Design review of a minibinder against a mycobacterial acyl-CoA thioesterase 2 domain protein

The starting design was a 73-residue minibinder with a helix and three strands, and it had no reliably predicted position on its target, an acyl-CoA thioesterase 2 C-terminal domain-containing protein from Mycobacteriaceae. All structures and binding effects described here were computed rather than measured in a laboratory.

Target sequence: MVRLRDERRFANRRVDAVQDGTLLSSAMISYMSGGPGLEHAVDPPEVDEPHTRPPIGELLRGYEATVPHFVNALQPIEWRYTNDPSWVMREKGDRLPYNRVWLKALGAMPDDPVLHTATMLYSSDTTVLDSVITTHGLSWGFDRIFAASANHSVWFHRQVDFDDWVLYSTSSPVAADSRGLGTGHFFDRGGRLIATVVQEGVLKYFPAARR

Starting binder sequence: RKLSEARREEIKSHLRKLMRAHALSMGVDPDNVTVDVEDDGDVFVAVATGKDEDGDPVPLKRLALVVPDDDDN

The first variant, P68G in the binder's tail loop, came out behind the starting design in the prediction. Glycine loosens a backbone that proline restrains, but neither version docked convincingly, so contacts offered no explanation.

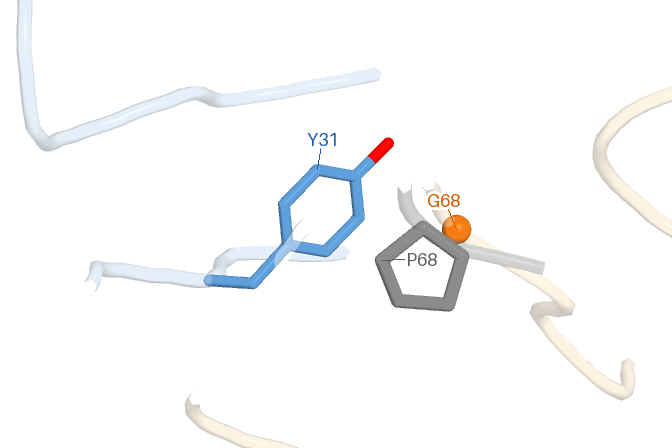
P68G near target Y31, with the old side chain gray, the new one orange and target residues blue. Dashes in these pictures mark polar contacts in a single prediction; some don't hold up in repeat predictions, and the text doesn't count them.

N73R, at the tip of that tail, was predicted to be neutral. The added positive charge left the binder's placement just as uncertain.

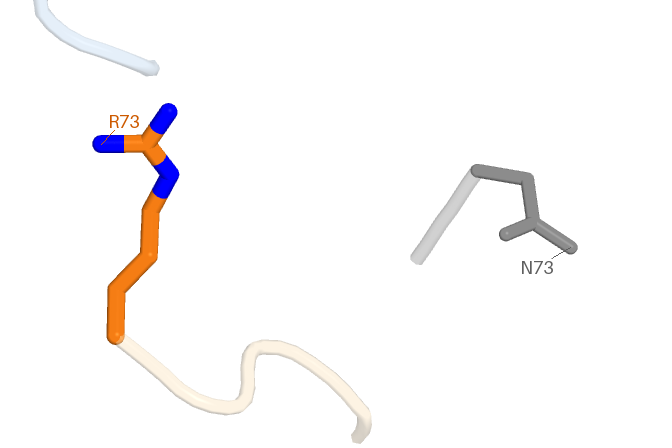
N73R, with the old binder laid onto the new pose and no target residue close enough to draw.

L18F and H22V in the helix, together with V67G in the tail, were computed to be unfavorable. With no trustworthy pose before or after, the loss could not be traced to any one of them.

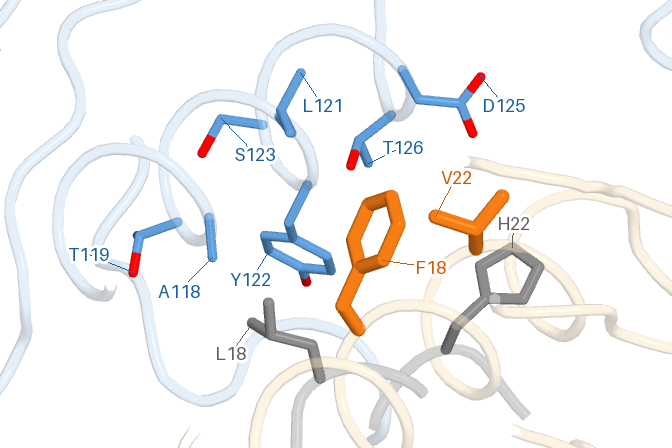
L18F and H22V with target A118, T119, L121, Y122 and D125.

The helix replacement K17F made no appreciable difference to the prediction. Trading a charged side chain for an aromatic ring did not settle the binder on the target.

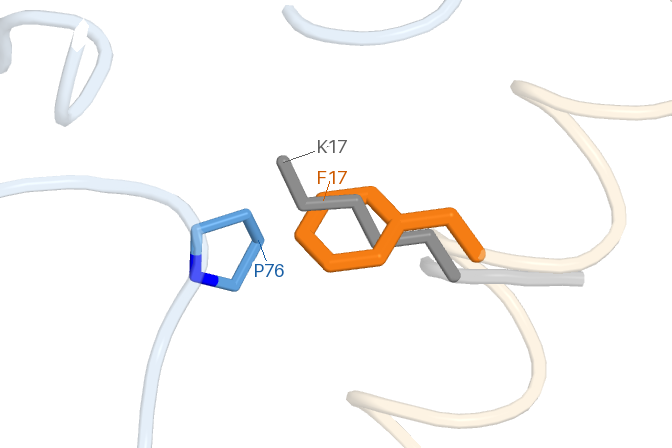
K17F with target P76.

E38Q, in the first strand, came out ahead in the prediction and became the working design. A credible pose appeared, although Q38 itself made no consistent contact. Removing a negative charge from an acidic stretch of the binder may have eased its approach, but the contacts did not establish that.

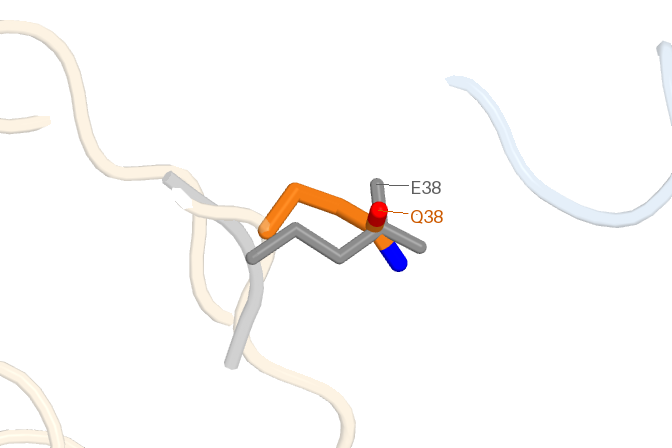
E38Q, with no target residue close enough to draw.

Combining E10R in the helix, D39E in the first strand and R62H in the third was predicted to be neutral. E10 had rested on target P110 and L115, near the like charge of D112; arginine removed that repulsion but only grazed L115. Position 62 traded target L24 for A17 and added a hydrogen bond to target S25, which it already touched. Position 39 stayed off the interface, while binder L18 gained target A118. The variant was set aside.

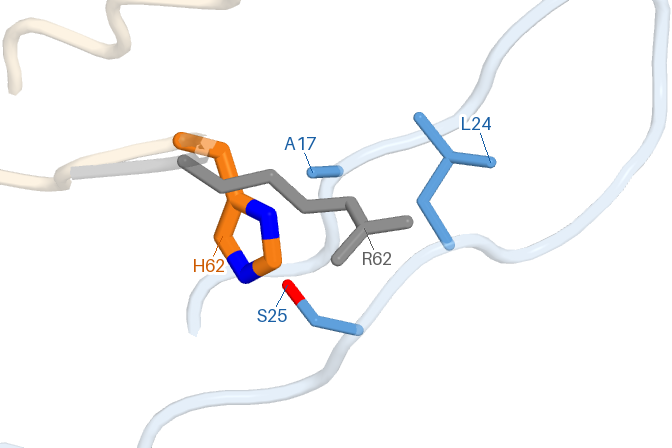
R62H with target A17, L24 and S25.

E10R with T49S in the second strand and P59L and R62T in the third was computed to be favorable, and all four entered the working design. R10 again barely reached target L115, and S49 lost threonine's hydrogen bond to target Q19. L59 packed against target L24, which proline had not, while T62 left L24 and hydrogen-bonded to target S25. Binder I11 and V66 also gained target V114 and Y31, respectively. Leucine and threonine both suit strands and may have improved the fit along the target's sheet, though neither was tested alone.

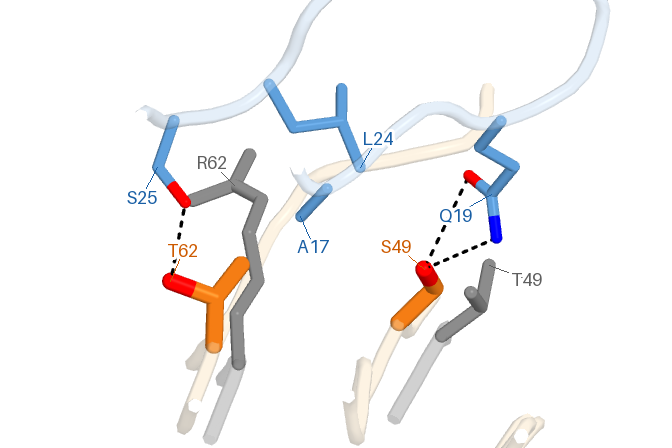
R62T and T49S with target A17, Q19, L24 and S25.

R7M in the helix, with the loop replacements D42Q and D72E, came out behind in the prediction. R7 had formed a salt bridge with target D112, and D42 another with target R13. The uncharged replacements still touched those partners, Q42 through a hydrogen bond, and E72 added a backbone hydrogen bond to target S33. Binder R10 gained target P110 while A21 lost P76. The missing charge pairs were a plausible cause of the decline.

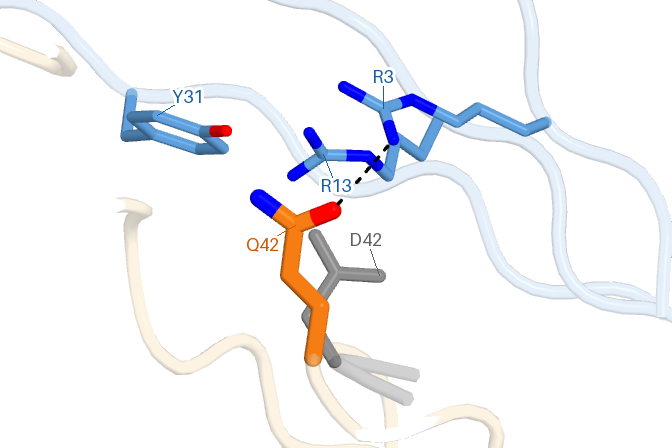
D42Q with target R3, R13 and Y31.

R7E, L63F in the third strand and V67A were predicted to be strongly deleterious, and the binder lost its defined pose. Glutamate put a negative charge where arginine had paired with target D112. L63 had packed against target L121 and Y122, where a ring may have fitted poorly, and alanine shortened the side chain that had met target V114.

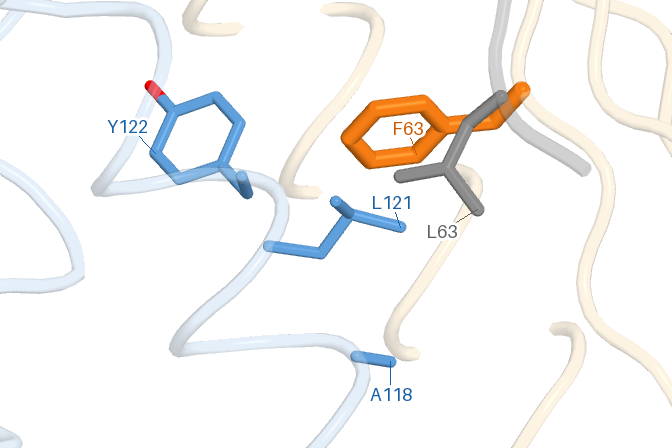
L63F with target A118, L121 and Y122.

The helix replacements I11M and S25N, made with L59F and L63D, came out far behind in the prediction, with no dependable docking. Binder S25 had only brushed target H69, F70, A73 and Q75. The others were hydrophobic contacts: I11 on target V114 and L115, L59 on L24, and L63 on L121 and Y122. A charge at that last site looked especially costly, though its share was unknown.

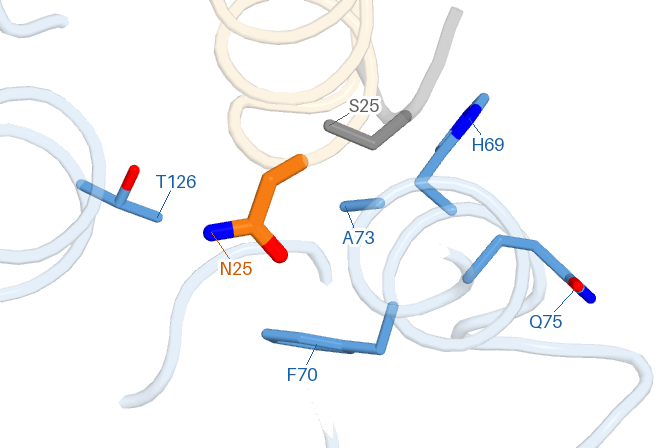
Binder S25N with target H69, F70, A73, Q75 and T126.

L18I, L63Q and D72P were computed to be highly unfavorable and also left the pose unresolved. L18 had lain against target P76 and Y122, while D72 had no lasting contact. Isoleucine branches closer to the backbone, and glutamine brought a polar group to a nonpolar patch. Aromatic, acidic and amide replacements of L63 had each accompanied a collapse, suggesting that leucine fitted well, but always alongside other changes.

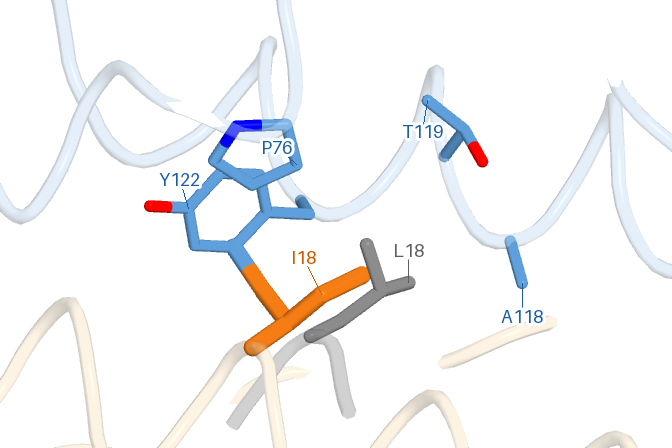
L18I with target P76, A118, T119 and Y122.

With R7W, L65M in the third strand and D70E in the tail, the design fell far behind in the prediction and had no reliable placement. Tryptophan could not keep the salt bridge to target D112, and methionine altered the side chain that had packed on target V114. D70 had made no stable contact, so the other two were likelier causes.

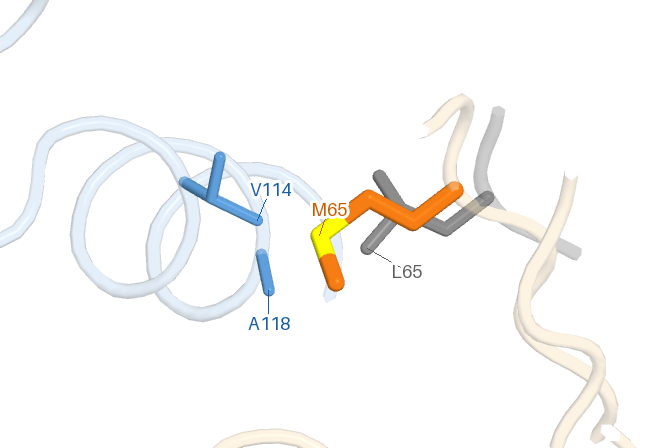
L65M with target V114 and A118.

H14F in the helix, D36V in the first strand and V66P in the third were predicted to be strongly beneficial and were carried into the working design. H14 had touched target L115 and hydrogen-bonded to T119. Phenylalanine gave up that bond but spread across target M109, P110, L115 and A118, a nonpolar patch suited to its ring. P66 kept valine's contacts with target I29 and Y31 and added F156, while position 36 remained away from the target.

Elsewhere, binder Q38 gained a hydrogen bond to the backbone of target D16, and D42 added packing on target R13 and a backbone hydrogen bond to Y31, although A21 lost target P76. Broader hydrophobic packing probably contributed, but no single replacement could be credited.

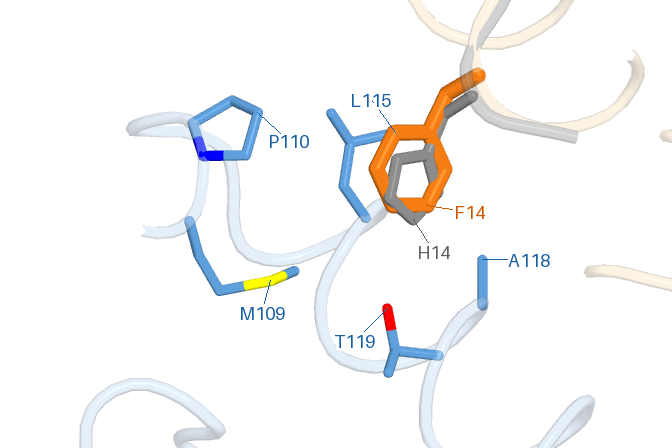
H14F with target M109, P110, L115, A118 and T119.

I11W alone was computed to be highly unfavorable. Isoleucine had sat against target V114 and L115, and with tryptophan no convincing pose remained. The large ring was probably more than this helix-to-helix contact could accommodate.

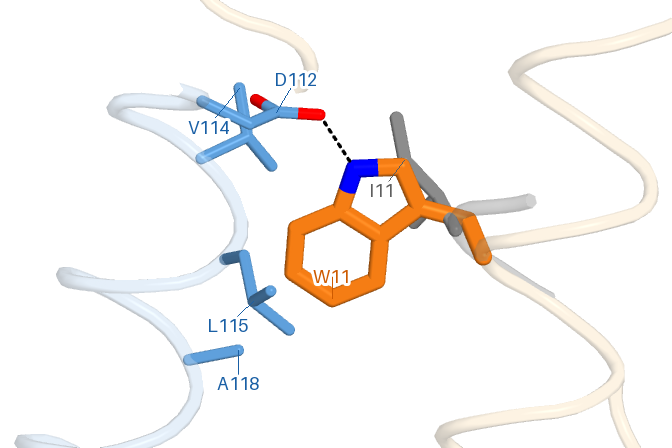
I11W with target D112, V114, L115 and A118.

Binder S25E, V43A in the second strand and V67A came out behind in the prediction. Glutamate reached further than serine, packing on target A73 and hydrogen-bonding to Y122. However, A43 only skimmed target V15, I29 and Y31, where valine had packed on I29, and position 67 lost a faint contact with target V114. Binder H22 lost its packing on target Y122, as did D42 on R13 and Y31. These losses may have outweighed the new bond.

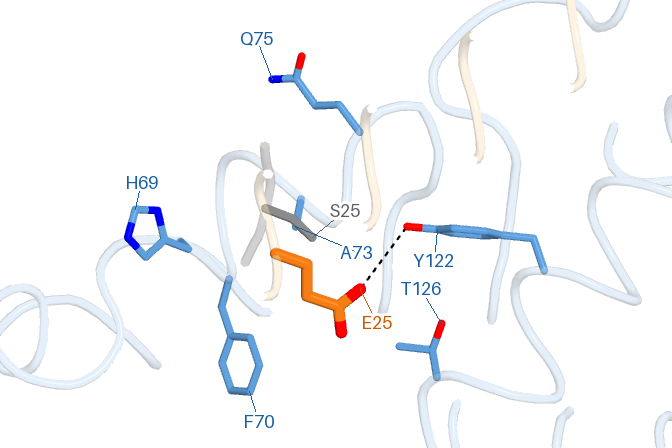
Binder S25E with target H69, F70, A73, Q75, Y122 and T126.

A21M, in the helix, was predicted to be neutral and was not kept. Alanine had lightly touched target L74 and Y122, whereas methionine packed on P76. Extra bulk was tolerated here without evident benefit.

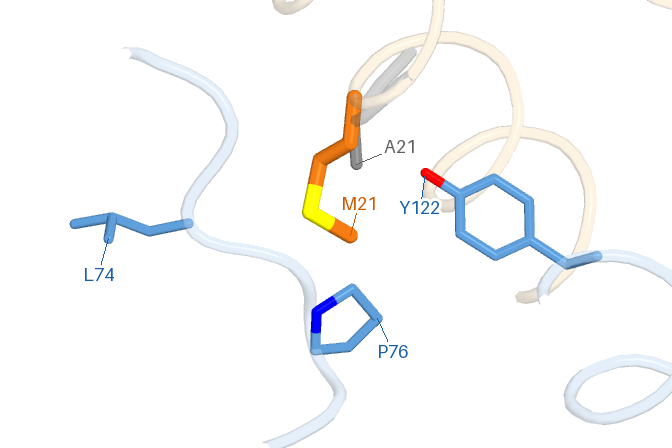
A21M with target L74, P76 and Y122.

Q38D was predicted to be deleterious. It exchanged glutamine's hydrogen bond to the backbone of target D16 for a salt bridge with target R13, which binder D40 also engaged. Meanwhile, binder D42 lost its packing on target R13 and Y31, and P66 lost F156. The new charge pairs may have drawn this region out of its better fit. Glutamine had now outperformed both acidic residues at this position.

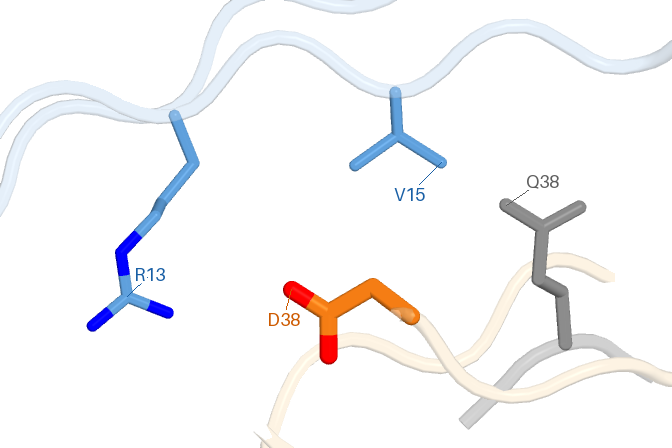
Q38D with target R13 and V15, the old binder laid onto the new pose.

The best design overall carried E10R, H14F, D36V, E38Q, T49S, P59L, R62T and V66P. It came out far ahead of the start in the prediction and had a confidently modelled interface.

Final binder sequence: RKLSEARRERIKSFLRKLMRAHALSMGVDPDNVTVVVQDDGDVFVAVASGKDEDGDPVLLKTLALPVPDDDDN

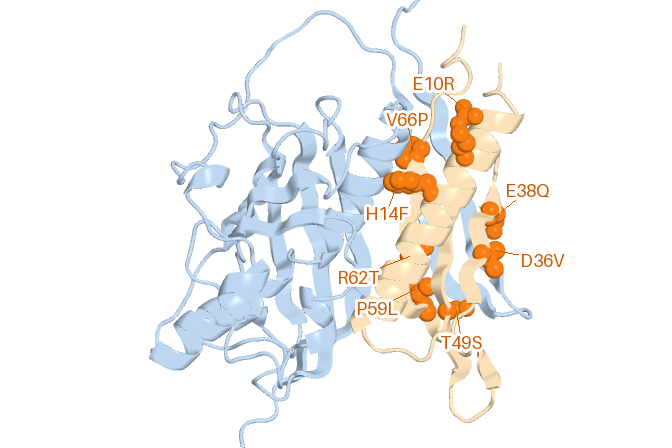
The final complex, with the target pale blue, the binder pale orange and side chains that differ from the start as orange spheres.

The predictions favored a hydrophobic grip on the target helix running from V114 to Y122. Binder I11, F14 and L18 supplied it from the helix, and L63 and L65 from the third strand, with H22 also resting on target Y122. The preferred side chains were mostly medium-sized and aliphatic, with an aromatic ring at position 14. Along the target's sheet, nonpolar binder V43, V45, L59 and P66 covered target V15, L24, I29, Y31 and F156, and P57 lay against Q19 and T22.

Around that core, the favored design paired binder R7 with target D112, D42 with R13, and K61 with D125. Uncharged polar Q38, S49 and T62 hydrogen-bonded to the target's D16 backbone, Q19 and S25, respectively. The clearest things to avoid, each supported by a single replacement, were tryptophan at position 11 and an acid at position 38. Grouped replacements also argued, less certainly, against changing L63, removing the charges at positions 7 and 42, or shrinking V43.